# Side-chain swaps in a nanobody against a MerR family regulator

The site on this MerR family transcriptional regulator posed a problem of mixed chemistry. Its helices and an adjoining loop placed greasy methionine and leucine side chains among charged and polar ones, so a binder had to cover the former without stranding the latter. Nothing was measured in a laboratory: all structures and outcomes were computed.

Target sequence: MRVGALARQTGMTRDTIRFYERRGLISSRPSQDPSNSYRDYPDDTVDRLDMIAQARDAGMSIAELEVLVRVMETGDLETFDADRFLAGKIAEIKASIERSKRFVAVLEATRKALSRAVQ

Starting nanobody: DVQLVESGGGLVQAGGSLGLSCAASGTSGFILAVGWYRQAPGKQREMVATSFSNGGTIYADSAKGRFTISRDNAKNTVYLQMNSLKPEDTAVYYCNYLLYSSRRGFEEYWGQGTQVTVSS

Co-folded model of the target and the binder:
Amino acid sequence: MRVGALARQTGMTRDTIRFYERRGLISSRPSQDPSNSYRDYPDDTVDRLDMIAQARDAGMSIAELEVLVRVMETGDLETFDADRFLAGKIAEIKASIERSKRFVAVLEATRKALSRAVQ
Amino acid sequence: DVQLVESGGGLVQAGGSLGLSCAASGTSGFILAVGWYRQAPGKQREMVATSFSNGGTIYADSAKGRFTISRDNAKNTVYLQMNSLKPEDTAVYYCNYLLYSSRRGFEEYWGQGTQVTVSS
Repeated sequence: MRVGALARQTGMTRDTIRFYERRGLISSRPSQDPSNSYRDYPDDTVDRLDMIAQARDAGMSIAELEVLVRVMETGDLETFDADRFLAGKIAEIKASIERSKRFVAVLEATRKALSRAVQ
Repeated sequence: DVQLVESGGGLVQAGGSLGLSCAASGTSGFILAVGWYRQAPGKQREMVATSFSNGGTIYADSAKGRFTISRDNAKNTVYLQMNSLKPEDTAVYYCNYLLYSSRRGFEEYWGQGTQVTVSS
């Protein structure tokens, strides 16, 4: 599919999609139509971009995603301690979950207090 | 529904070889990783080999140099070639699929298992 269709289906900008391709997180190939210079993305690219978006929302950086993709491409666990990296990232995300839970409690208490003040 | 069917298990003499296969059906979305795990009596299930969608493979130390994972994407089938088998390779072998789709997120599926018995 073309970048325009991919942008429409994912809600991402064309520039964001091209950035992810430049960083090696997704791939494309030249169009089979020699009369144009468009690039074609595999149909599973929609799911790949959604997976990237979820990881970004959870607090993973682009550089961290590049490391994971490289490990998955090479299988090289001897020069990169993937277990330590993943354990550290899991701990960071768990801490973020706890911070969000605490703030929800603050919002609920504030809502209750404001409801009583109106009465 | 996703179904995984392992085959190729059996009884073999030490030093022999077996080829396992796992045919998958009903898969949707992106297959992120496929792999082989095993569980010997009284032991925990352990990873033997994993193949990632972008070409990387990893092996348990006990399998390196003896076992080879491969895929046939057209048949949606993953293989494990096991050479130089030892009695300690005796276990039930399971295939595992890790999938991702925007609708369902991450999903993990296991086969029913195939018995491998290596006699001394």

Residues were numbered sequentially along each chain, without an antibody numbering scheme. Each variant was made from, and compared with, the best design so far, called the parent.

## 1. Phe30→Glu

The nanobody's Phe30, in CDR1, lay against target Asp44, Arg48 and Met51. Predicted binding after Phe30→Glu was much weaker, and the parent was kept. No reliable complex emerged. Glutamate probably covered the methionine poorly and put negative charge too near Asp44.

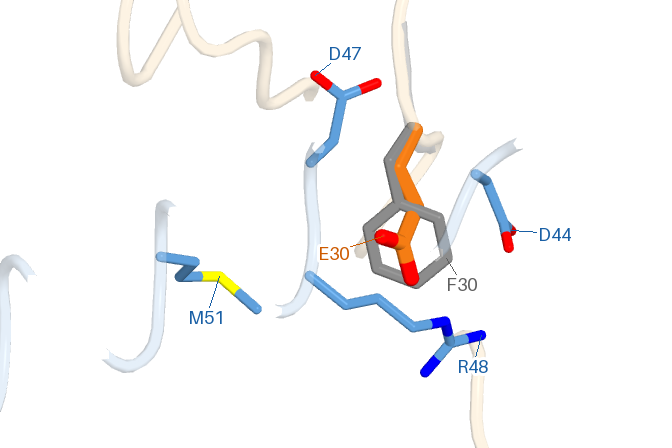
Phe30→Glu laid onto the parent's pose near target Asp44, Arg48 and Met51, with the old side chain gray, the new one orange and target residues blue. Throughout, dashed lines are the polar contacts of just the one model drawn; the description keeps to bonds found in a majority of the models.

## 2. Gly29→Asn and Asn54→Asp

In CDR1, Gly29 grazed target Asp47. In CDR2, Asn54 rested on target Met72 and Glu73 and hydrogen-bonded to the backbone of Val69 and Glu73. In short, the prediction for the pair was far worse, and both swaps were dropped. The nanobody could not be placed with confidence. Aspartate may have been repelled by Glu73, but neither swap was tested alone.

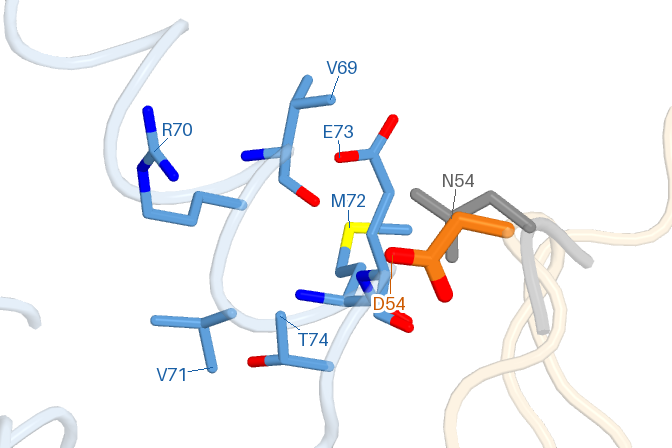
Asn54→Asp laid onto the parent's pose beside target Val69, Met72 and Glu73.

## 3. Leu32→Ile and Ser102→Arg

Leu32 of CDR1 touched target Met51 and Met72. Ser102 of CDR3 touched target Asp50 and hydrogen-bonded through its own backbone to Asp47. Introduced into the parent, the swaps produced a gain in predicted binding, and both were carried forward.

Ile32 touched only Met51. Arg102 kept the serine's contacts, added packing against target Val46 and reached the backbone of target Gln9 with a hydrogen bond. A long, positive side chain plausibly suited this acidic patch, although its contribution could not be separated from that of Ile32.

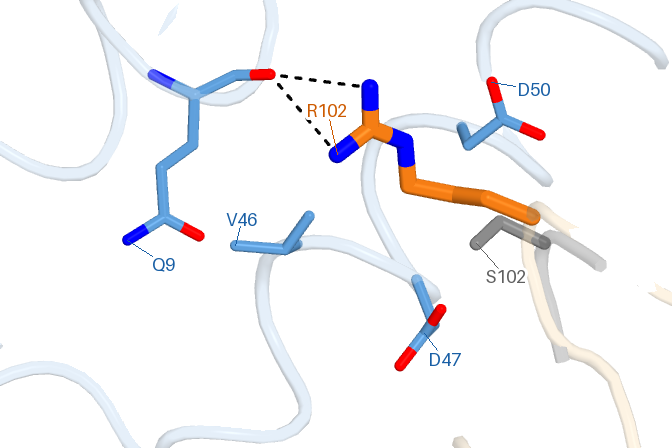
Ser102→Arg with target Gln9, Val46, Asp47 and Asp50.

## 4. Ile58→Val

Ile58 of CDR2 leaned on Leu77 in the target's loop. Modelled binding after Ile58→Val was about the same, so the parent stayed. Valine touched target Gly75 and Leu77, suggesting that a smaller branched side chain was enough to cover this spot.

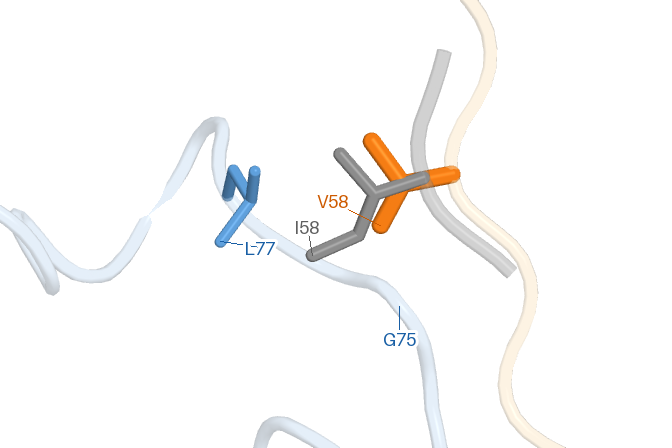
Ile58→Val beside target Gly75 and Leu77.

## 5. Tyr100→Leu

Tyr100 of CDR3 lay across target Asp47, Asp50, Met51 and Gln54, with hydrogen bonds to Asp50 and Gln54. Summed up, the computed result of Tyr100→Leu was far worse, and it was discarded. The model found no convincing arrangement. Leucine offered a nonpolar surface but lacked the flat ring and hydroxyl that probably fitted tyrosine to this helix.

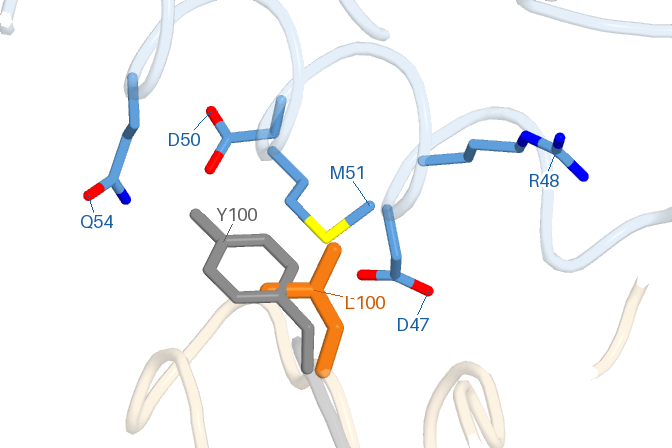
Tyr100→Leu laid onto the parent's pose at target Asp47, Asp50, Met51 and Gln54.

## 6. Gly29→Ser, Gly56→Lys, Tyr100→Arg and Phe106→Tyr

Gly29 brushed target Asp44 and Asp47, while Gly56 of CDR2 made backbone-to-backbone hydrogen bonds with target Met72 and Glu73. Tyr100 spanned the target helix from Asp47 to Gln54, and Phe106 of CDR3 touched target Met51. Together, the swaps produced a large loss in predicted binding, and none was kept. The binding mode became uncertain. Disruption at positions 56 and 100 was plausible, but no single swap could be blamed.

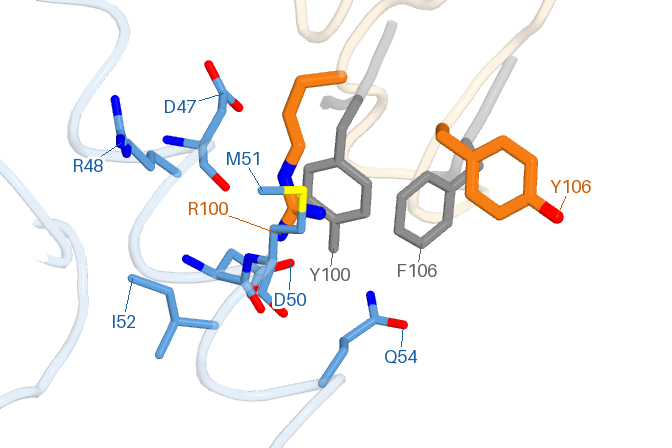
Tyr100→Arg and Phe106→Tyr laid onto the parent's pose near target Asp47, Asp50, Met51 and Gln54.

## 7. Tyr100→Gln

This swap replaced the ring that covered target Met51 and hydrogen-bonded to Asp50 and Gln54. Expected binding after Tyr100→Gln was much weaker, and tyrosine stayed. No dependable pose was obtained. Glutamine can form hydrogen bonds, so polarity without the ring's shape appeared insufficient.

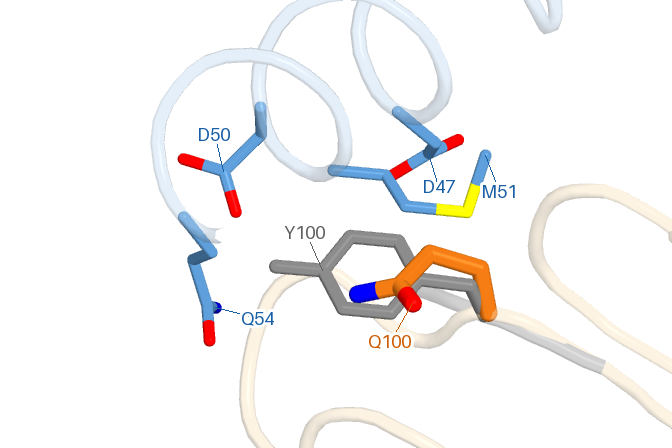
Tyr100→Gln laid onto the parent's pose at target Asp47, Asp50, Met51 and Gln54.

## 8. Gly56→Leu

Gly56 paired its backbone with that of target Met72 and Glu73. The computed verdict on Gly56→Leu was far worse, leaving the parent in place. The model did not settle on a complex. A side chain here probably obstructed the close approach of the backbones, or disfavored a turn that glycine adopts easily.

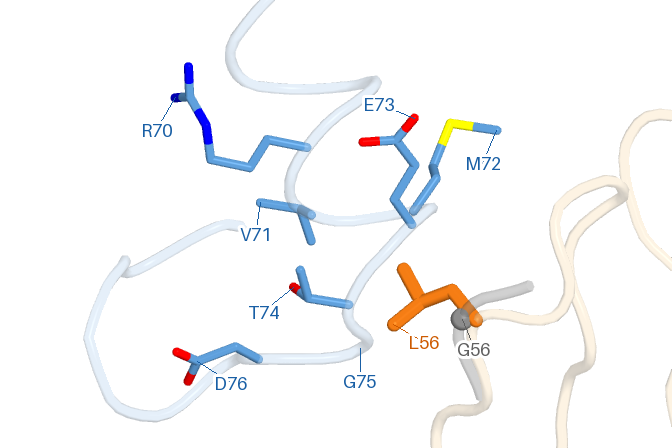
Gly56→Leu laid onto the parent's pose beside the target stretch from Arg70 to Asp76.

## 9. Gly55→Lys

Gly55 of CDR2 made only slight contact with target Met72 and Glu73. Introduced into the parent, Gly55→Lys produced essentially no net change in predicted binding and was not adopted. Lysine found no lasting partner, and the nanobody's Asn54 and Gly56 lost their hydrogen bonds to the Glu73 backbone. The contacts did not explain why those losses cost so little.

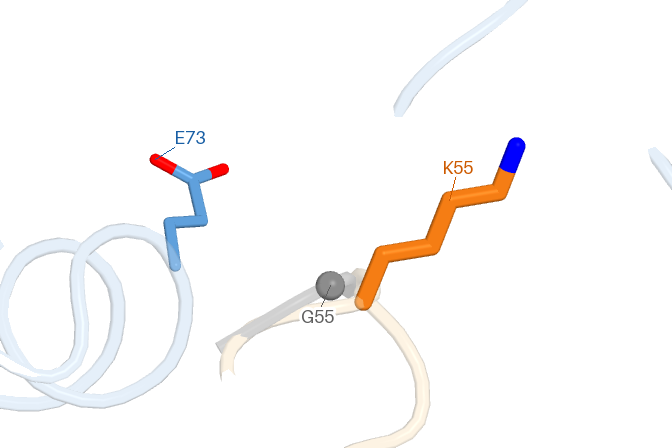
Gly55→Lys near target Glu73.

## 10. Tyr100→Met

The parent's Tyr100 combined packing and hydrogen bonding along the target helix from Asp47 to Gln54. Predicted binding after Tyr100→Met was much weaker, and the swap was rejected. The nanobody's placement was unreliable. As with leucine, a nonpolar chain seemed unable to stand in for a rigid ring with a polar tip.

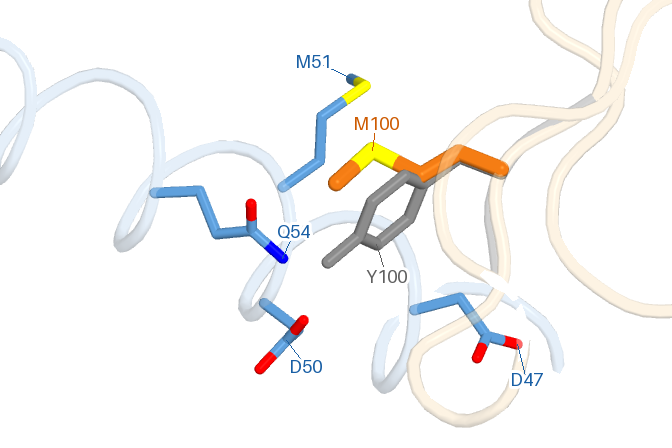
Tyr100→Met laid onto the parent's pose at target Asp47, Asp50, Met51 and Gln54.

## 11. Gly29→Lys, Phe52→Ile, Gly56→Asp and Arg102→Lys

Gly29 skimmed target Asp44 and Asp47, Phe52 of CDR2 rested on target Met72, and Gly56 bonded to the target backbone at Met72 and Glu73. Arg102 engaged target Gln9, Val46, Asp47 and Asp50. In sum, the modelled outcome was far worse, and the parent was retained. No trustworthy complex resulted. Losing Gly56 may have been enough, given the leucine result, so little could be inferred about the other swaps.

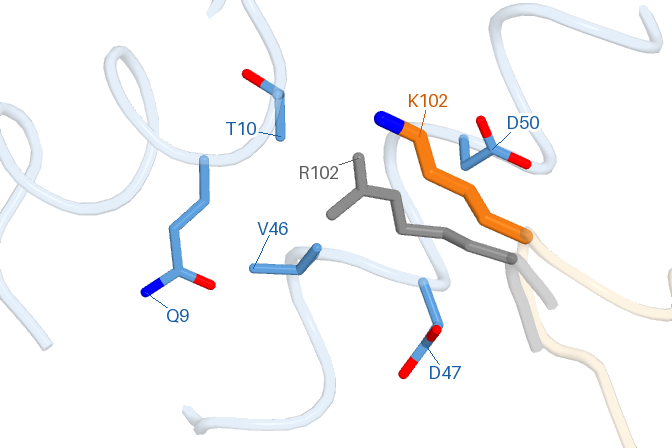
Arg102→Lys laid onto the parent's pose near target Gln9, Val46, Asp47 and Asp50.

## 12. Asn54→Gly

Asn54 packed against target Met72 and Glu73 and hydrogen-bonded to the backbone of Val69 and Glu73. Introduced into the parent, Asn54→Gly produced a gain in predicted binding, and this variant became the new parent.

Gly54 gave up those bonds and only grazed Met72 and Glu73, so the contacts did not account for the gain. Glycine may have relieved strain in the CDR2 turn.

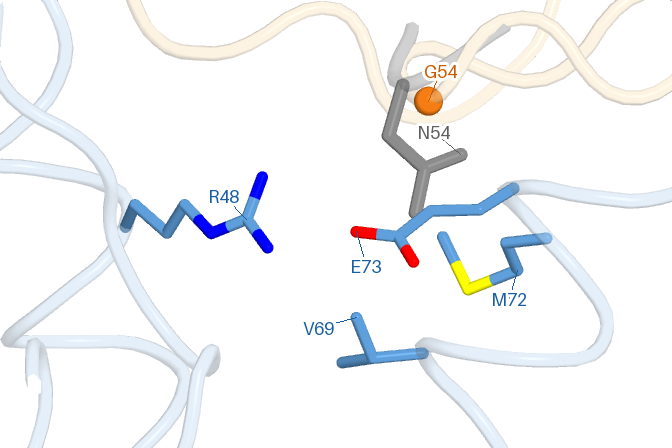
Asn54→Gly near target Val69, Met72 and Glu73.

## 13. Phe30→Tyr, Gly54→Asn, Gly56→Lys and Ser101→Asp

Phe30 covered target Asp44, Arg48 and Met51. Gly54 lightly touched target Met72 and Glu73, whose backbone Gly56 bonded to, and Ser101 of CDR3 brushed target Asp47. Computed binding after these swaps was much weaker, and all were dropped. The pose was left in doubt. The variant undid the previous gain, removed Gly56 and put an acid near Asp47, so tyrosine at position 30 could not be judged separately.

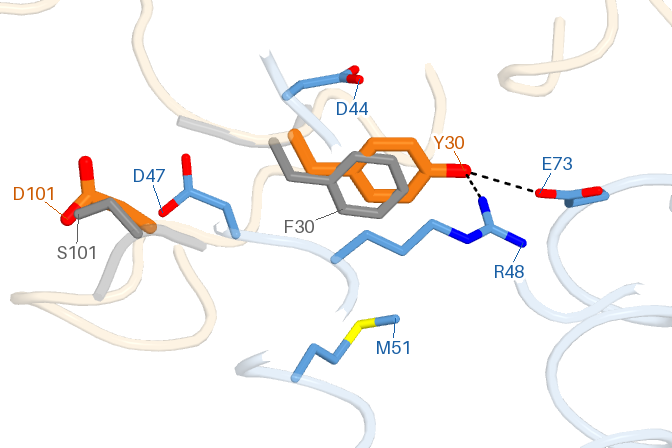
Phe30→Tyr and Ser101→Asp with target Asp44, Asp47, Arg48 and Met51.

## 14. Ile58→Phe

In this parent, Ile58 touched target Gly75 and Leu77. In a word, the prediction for Ile58→Phe was worse, and isoleucine stayed. The ring kept both contacts and also reached target Val71. Since valine had been tolerated, the extra bulk may have crowded the target's loop.

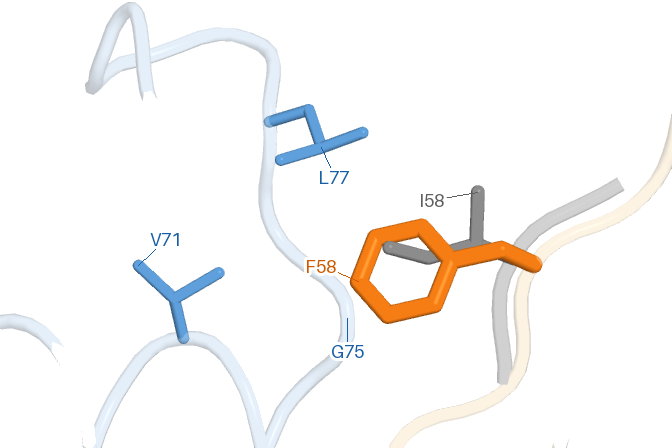
Ile58→Phe against target Val71, Gly75 and Leu77.

## 15. Tyr100→Lys

Here Tyr100 lay on target Asp47, Asp50 and Met51 and hydrogen-bonded to Asp50. Introduced into the parent, Tyr100→Lys produced a large loss in predicted binding and was not kept. Lysine formed a salt bridge with Asp50 and still touched Met51, while the nanobody's Phe30 gained contact with Asp47. Even a complementary charge apparently could not replace the ring's broad packing.

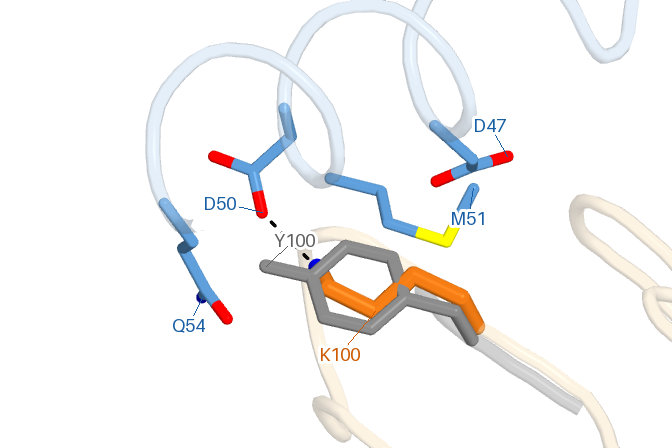
Tyr100→Lys with target Asp47, Asp50, Met51 and Gln54.

## 16. Phe30→Trp, Ile58→Val, Leu98→Gln and Leu99→Ile

Phe30 sat against target Asp44, Arg48 and Met51, and Ile58 against target Gly75 and Leu77. Leu98 and Leu99 of CDR3 had no persistent target contact. Predicted binding after the swaps was stronger, and all four were carried forward.

Trp30 kept the phenylalanine's partners and extended to target Met72, while the nanobody's Ile32 lost contact with Met51. Val58 kept the isoleucine's contacts, and Gln98 and Ile99 made no steady ones. A larger ring spanning both methionines was a plausible cause, but it was not isolated, and the CDR3 swaps could have acted indirectly.

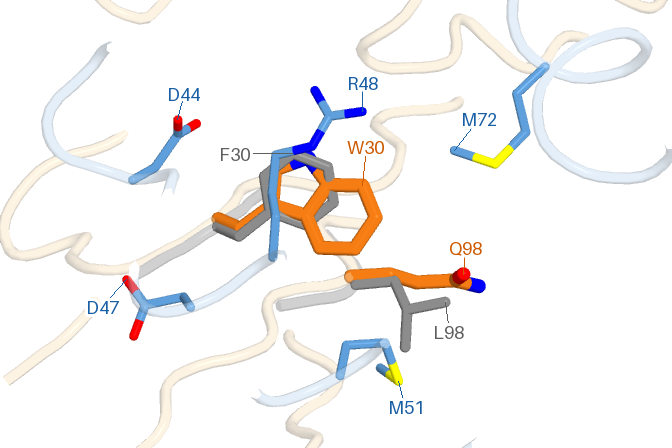
Phe30→Trp and Leu98→Gln with target Asp44, Arg48, Met51 and Met72.

## 17. Gly56→Met and Tyr100→Arg

Gly56 bonded to the backbone of target Met72 and Glu73. Tyr100 packed against target Asp47, Asp50 and Met51 and hydrogen-bonded to Asp50 and Gln54. Overall, the computed result was far worse, and the parent stood. No credible pose was found. Other single swaps at each position had caused large predicted losses, so either change might have sufficed.

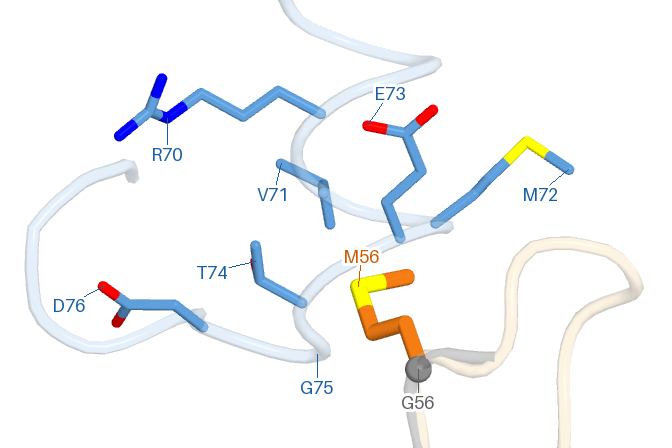
Gly56→Met laid onto the parent's pose beside the target stretch from Arg70 to Asp76.

## The resulting design

Variant 16 was the best overall, with a confidently modelled interface and predicted binding far better than at the start. It carried Phe30→Trp, Leu32→Ile, Asn54→Gly, Ile58→Val, Leu98→Gln, Leu99→Ile and Ser102→Arg.

Final nanobody: DVQLVESGGGLVQAGGSLGLSCAASGTSGWIIAVGWYRQAPGKQREMVATSFSGGGTVYADSAKGRFTISRDNAKNTVYLQMNSLKPEDTAVYYCNYQIYSRRRGFEEYWGQGTQVTVSS

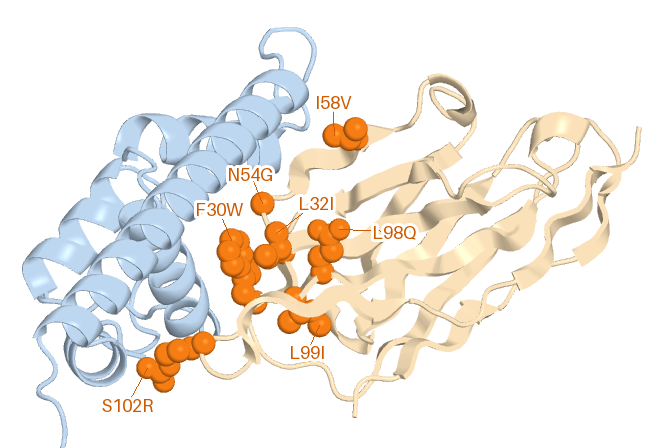
The final complex, with the target pale blue, the nanobody pale orange and side chains that differ from the start as orange spheres.

## What the predictions favored

The predictions favored large aromatic side chains over the target's methionines. Nanobody position 100 needed tyrosine, which covered target Met51 while bonding to Asp50 and Gln54. Trp30 spanned target Met51 and Met72, and Phe52 also rested on Met72. Arg102 reached across the acidic patch to the target's Gln9 backbone, although it and Trp30 were supported only by combined swaps.

Elsewhere in CDR2, small residues were preferred: glycine at 56 for backbone pairing with target Met72 and Glu73, glycine over asparagine at 54, and valine or isoleucine at 58 against target Leu77. The predictions argued against glutamate at 30, a side chain at 56, phenylalanine at 58, and trading Tyr100 for a nonaromatic residue, even one able to form a salt bridge.